The target is a YolD-like family protein from Bacillaceae.

Target sequence: MAIRDRGKIKWAAAYLQPEQAKMQRDLWLDTERIRKPIIDEHQAEEFDLRIIYSMEYNHSVKLTVWDDGFIHDINGRVHYVDPITHKLHIEVKPGEFERVAFDSVVGVKVVD

Starting binder: GREEIERMYERLLRMLEDSGIEDRKELLMLRFDILRGRAQYRRIMRKTRDPRYRRRADRMARERGAIILALLREAMREQRRRQQ

All structures and binding outcomes here come from a model, and none has been measured.

## Step 1: R64Y

Binder Arg64 sits in helix 3. The starting design has no reliable docked pose, so its contacts are unknown. With R64Y, predicted binding goes down. The variant cannot be placed reliably either, leaving the drop unexplained, and the start remains the running best.

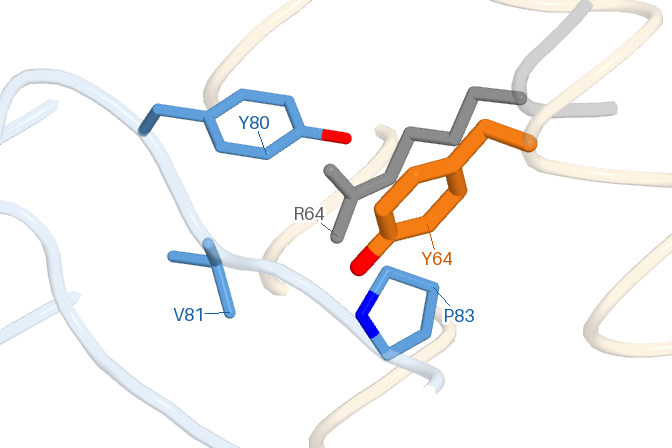
R64Y, with the old side chain in gray, the new one in orange, and target Tyr80, Val81 and Pro83 in blue. Here and below, any dashes link polar atoms that lie close in one sampled model; the text goes by what most predictions agree on, which may be fewer bonds.

## Step 2: F32R

This substitution puts a positive charge in place of Phe32 in binder helix 2, whose partners are also unknown. Should F32R be made, recognition of the target is expected to deteriorate. There is still no trustworthy pose to interpret, and Phe32 stays.

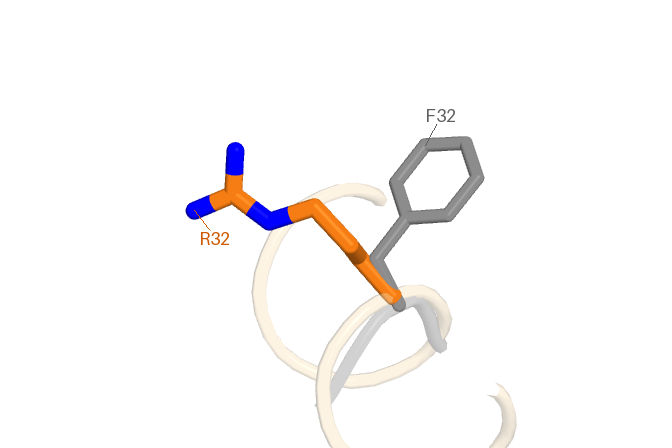
F32R, with the old binder laid onto the new pose and no target residue close enough to draw.

## Step 3: I67A

Ile67, in binder helix 3 and without assignable contacts, is trimmed to alanine. The prediction for I67A amounts to a setback. Losing hydrophobic surface might hurt either the fold or the interface, but neither version docks clearly enough to tell.

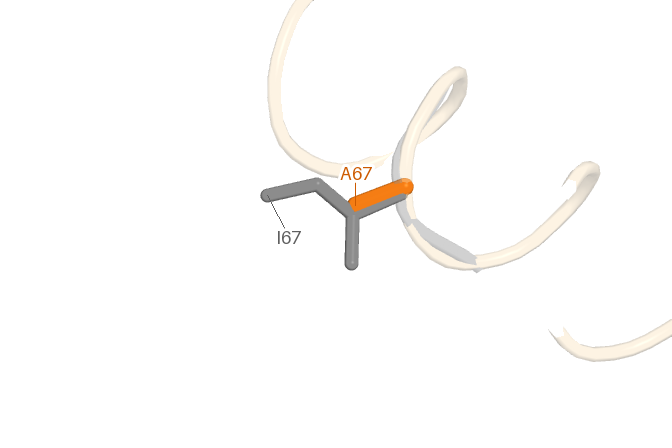
I67A, with the old binder superimposed on the new pose and no target residue within drawing range.

## Step 4: L28R

Leu28 in binder helix 2, likewise without known partners, becomes arginine. With L28R in place, the binder is predicted to outbind the running best by a wide margin.

A well-defined pose appears, in which Arg28 packs against target Ala44, Asp48 and Phe102 and forms a salt bridge with Asp48. That charge pair, which leucine cannot make, probably helps fix the helix in position. L28R is carried forward.

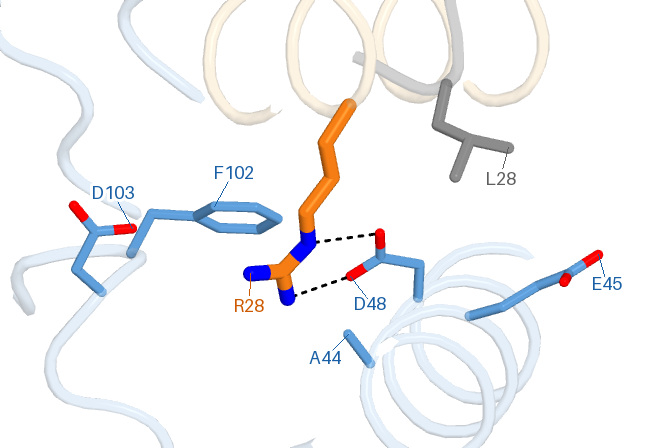
L28R among target Ala44, Glu45, Asp48, Phe102 and Asp103.

## Step 5: R28M

Binder Arg28, which pairs with target Asp48 and touches Ala44 and Phe102, becomes methionine, a long but uncharged residue. Modelled binding worsens sharply, and the pose becomes uncertain again. Since neither leucine nor methionine supports a clear pose, hydrophobic packing alone seems insufficient here. Arg28 stays.

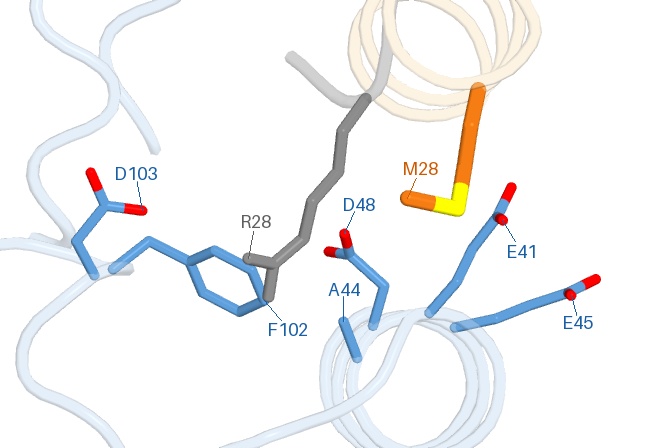
R28M with nearby target residues, including Ala44, Asp48 and Phe102.

## Step 6: R64M

In the running best, binder Arg64 makes no consistent contact with the target. With methionine there, predicted binding goes up.

Met64 rests against target Pro83, and binder Leu71 gains contacts with target Pro83 and Ile84. A flexible, nonpolar side chain plausibly helps helix 3 settle onto this hydrophobic loop. The tyrosine of step 1 is stiffer and more polar, although it also enters a design lacking Arg28, so the comparison is loose. R64M is kept.

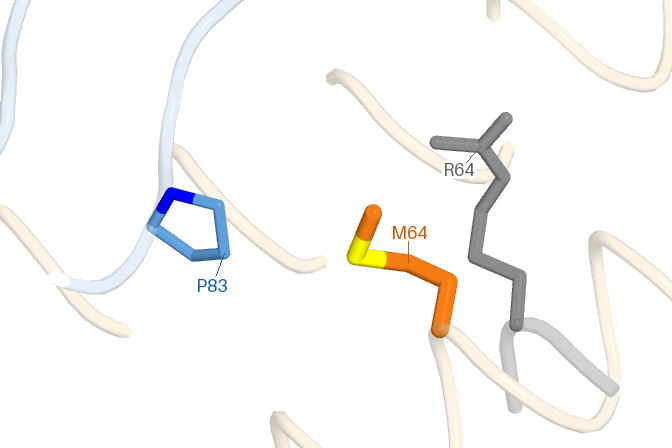
R64M beside target Pro83.

## Step 7: F32R

Binder Phe32 now lies against target Asp48, Ile51, Ile52, Val81 and Phe102. Should F32R be made in this background, recognition is expected to deteriorate severely.

The variant has no dependable pose. The likely reason is that a charge replaces an aromatic ring in a largely hydrophobic pocket, a cost that nearby Asp48 apparently cannot offset. Phe32 is retained.

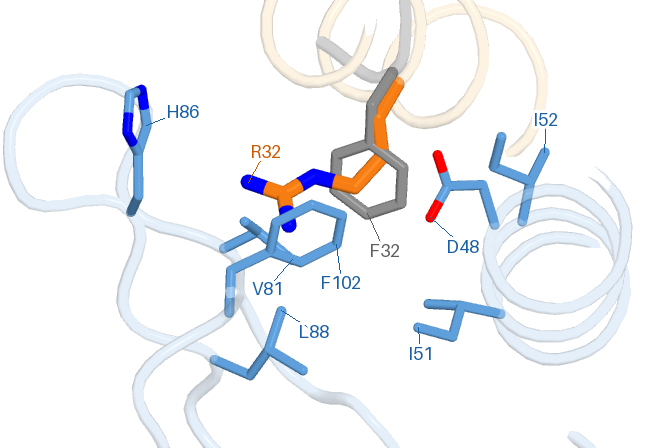
F32R laid onto the earlier design's pose, with target Asp48, Ile51, Ile52, Val81, His86, Leu88 and Phe102.

## Step 8: R36A

Arg36 in binder helix 2 touches target Met55 and Val81 and hydrogen-bonds to the Val81 backbone. Cutting it back to alanine comes out as a large predicted improvement.

Ala36 keeps both packing partners without the hydrogen bond, and contacts shift further along the helix. Binder Ala39 meets target Met55, and binder Arg42 takes over from Arg46 in the salt bridge to target Glu56. Binder Arg43 trades its hydrogen bond with target Asn58 for one with the Val78 backbone. Removing a charged group from a nonpolar patch probably lets the helix seat better. R36A joins the running best.

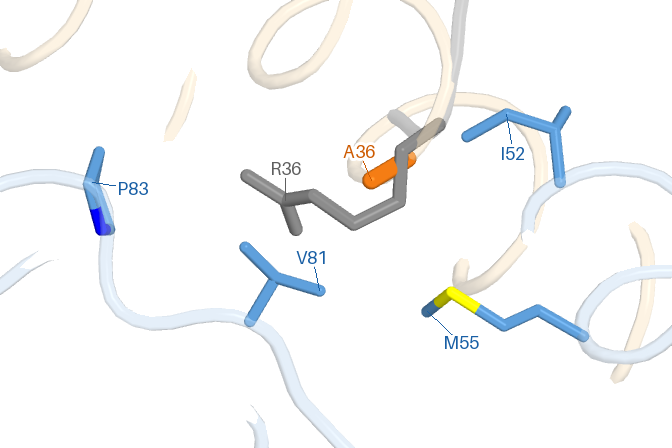
R36A with target Ile52, Met55, Val81 and Pro83.

## Step 9: L71Y

Leu71 in binder helix 3 contacts target Pro83. With L71Y in place, the modelled binder appears to match the running best. Tyr71 leans on target Ile84 instead, apparently an even trade, and Leu71 stays.

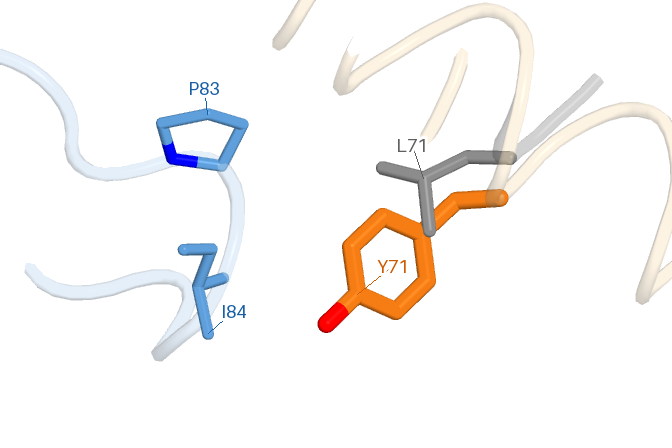
L71Y near target Pro83 and Ile84.

## Step 10: R24E

This substitution reverses the charge of Arg24 in binder helix 2, which forms a salt bridge with target Glu41. Predicted binding holds, even though Glu24 now sits close to a like charge. The pair may contribute little because water screens it. The substitution is not adopted.

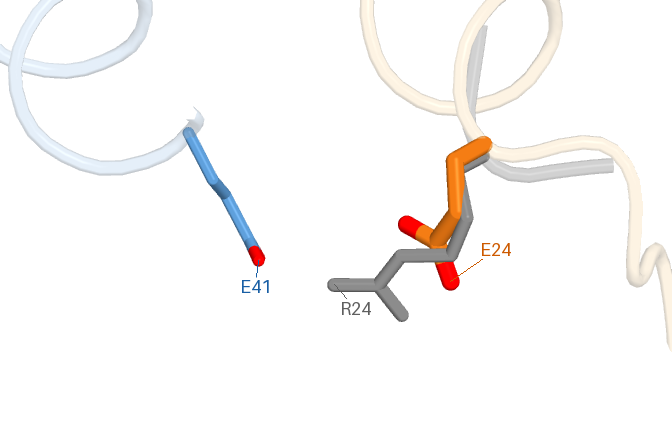
R24E next to target Glu41.

## Step 11: L35Q

Leu35 in binder helix 2 lies against target Ile52. With polar glutamine there, computed binding stays put. Gln35 still touches Ile52, suggesting that its methylene groups supply enough packing. The running best keeps leucine.

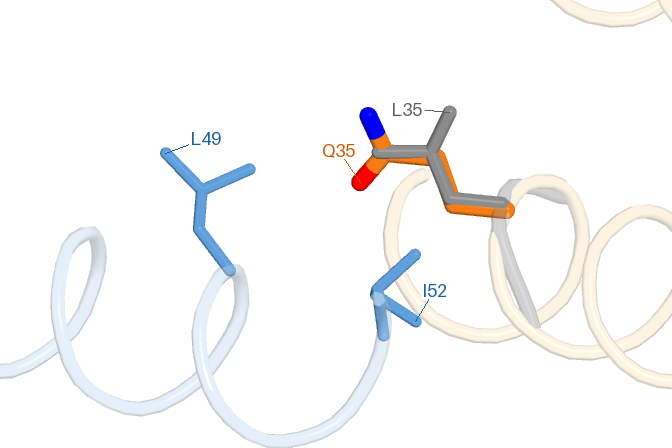
L35Q with target Leu49 and Ile52.

## Step 12: R46K

Arg46 in binder helix 2 hydrogen-bonds to the backbone of target Glu56 and rests on Tyr57. Should R46K be made, recognition is expected to continue essentially unaltered. Lys46 keeps the Tyr57 contact and forms a salt bridge with Glu56, seemingly an equivalent arrangement. Arg46 remains.

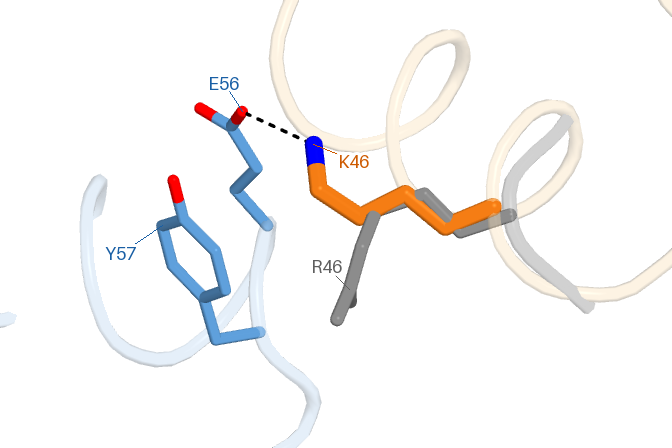
R46K beside target Glu56 and Tyr57.

## Step 13: R42L

Arg42 in binder helix 2 both packs against target Glu56 and pairs with its charge. The prediction for R42L is a neutral change. Leu42 preserves the packing, while binder Arg46 exchanges its backbone hydrogen bond for packing and a salt bridge with Glu56, plus a hydrogen bond to target Tyr57. The neighbouring arginine may therefore cover the loss. R42L is not carried forward.

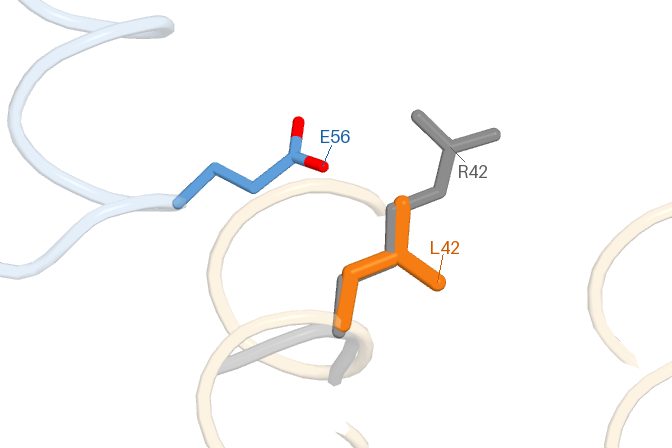
R42L beside target Glu56.

## Step 14: R46M

Methionine removes the charge from binder Arg46, along with the group that bonds to the target's Glu56 backbone. With R46M in place, the binder is predicted to roughly equal the running best. Met46 packs against target Glu56 and Tyr57, so charge looks dispensable here. The running best is unchanged.

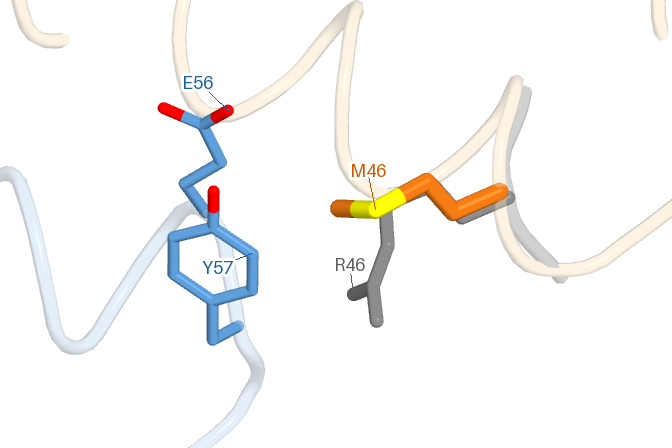
R46M with target Glu56 and Tyr57.

## Step 15: R28T

Short, polar threonine replaces binder Arg28, which bridges to target Asp48 and lies against Ala44 and Phe102. Modelled binding worsens. Thr28 only grazes Asp48, and a new contact between binder Ala39 and target Ile52 does not make up the difference. Taken with leucine and methionine, this suggests that the position needs both reach and positive charge. Arg28 stays.

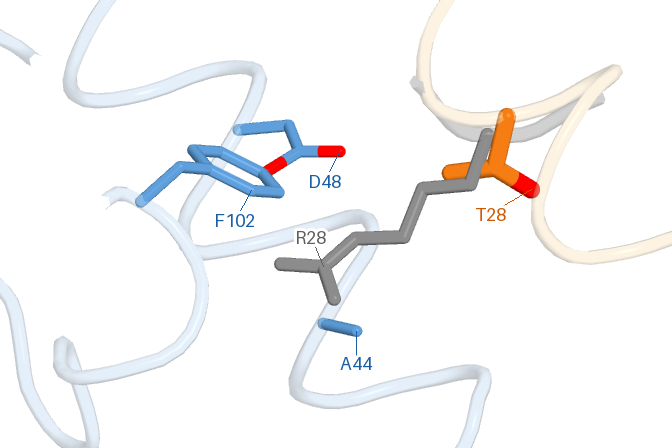
R28T among target Ala44, Asp48 and Phe102.

## Step 16: R46Q

Binder Arg46, in contact with the target's Glu56 backbone and Tyr57, becomes glutamine. Predicted binding stays about level. Gln46 merely brushes those residues, which implies that contacts from this position add little. The substitution is not kept.

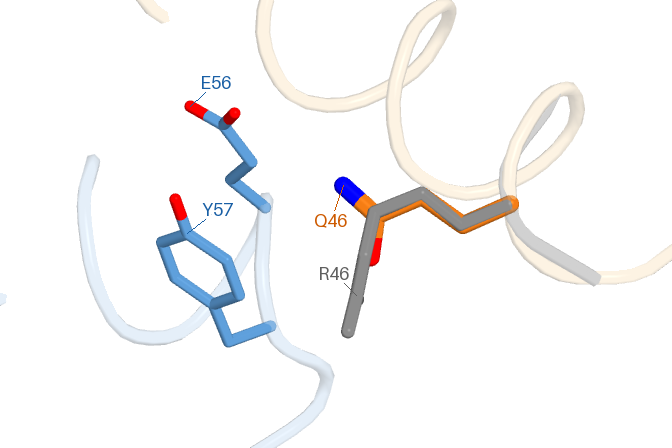
R46Q near target Glu56 and Tyr57.

## Step 17: A36M

Binder Ala36 sits against target Met55 and Val81. Should the larger methionine replace it, recognition is expected to remain much the same.

Met36 keeps those partners and also reaches target Ile51 and Ile52. Binder Arg43 gains packing with target Met55 and a hydrogen bond to Asn58, but loses its bond to the His79 backbone. Because a long side chain fits, arginine's drawback at position 36 is more likely its charged tip than its length. Ala36 stays.

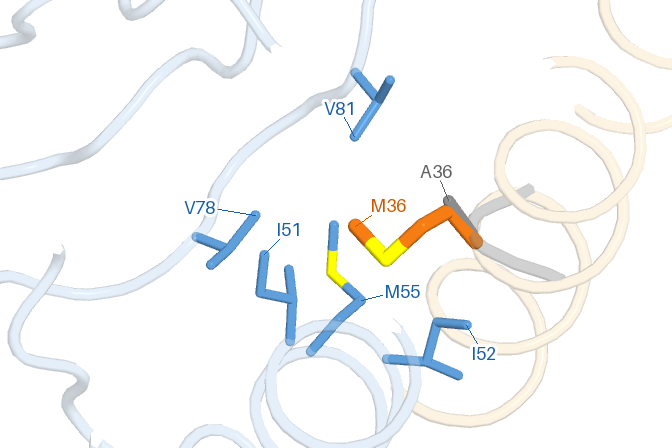
A36M with target Ile51, Ile52, Met55, Val78 and Val81.

## What this target wants from a binder

The best design overall carries L28R, R36A and R64M. It has a confidently modelled interface and is predicted to bind far better than the start.

Final binder: GREEIERMYERLLRMLEDSGIEDRKELRMLRFDILAGRAQYRRIMRKTRDPRYRRRADRMAREMGAIILALLREAMREQRRRQQ

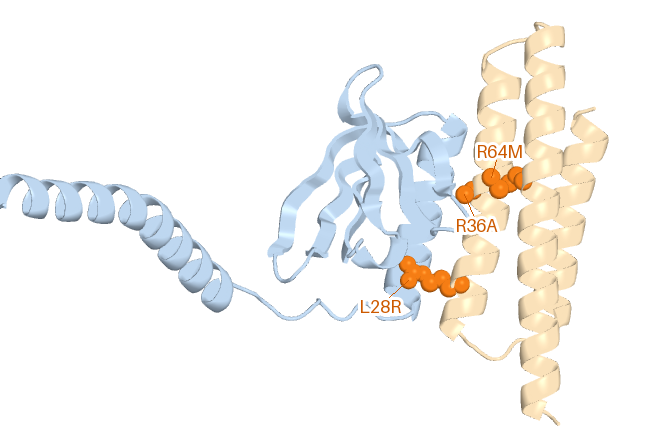
The final complex, with the target in pale blue, the binder in pale orange and the side chains that differ from the start as orange spheres.

The predictions favor an interface carried mainly by binder helix 2. Position 28 wants arginine, long enough to pack against target Ala44 and Phe102 while pairing with Asp48. Position 32 suits phenylalanine, whose ring sits among target Ile51, Ile52, Val81, Leu88 and Phe102. Position 36 wants a nonpolar residue against target Met55 and Val81, with alanine and methionine doing about equally well. On helix 3, methionine is favored at position 64, where it meets target Tyr80 and Pro83.

Binder Gln40 and Arg43 hydrogen-bond to the backbone of the target's strand, though no substitution tests their importance. Binder positions 24, 35, 42, 46 and 71 tolerate the substitutions tried, so a salt bridge in a model is not necessarily one that matters.

The predictions argue against short or uncharged side chains at binder position 28 and against arginine at 32 or 36. Tyrosine at 64 and alanine at 67 also look unfavorable, although that evidence comes only from designs without a reliable pose.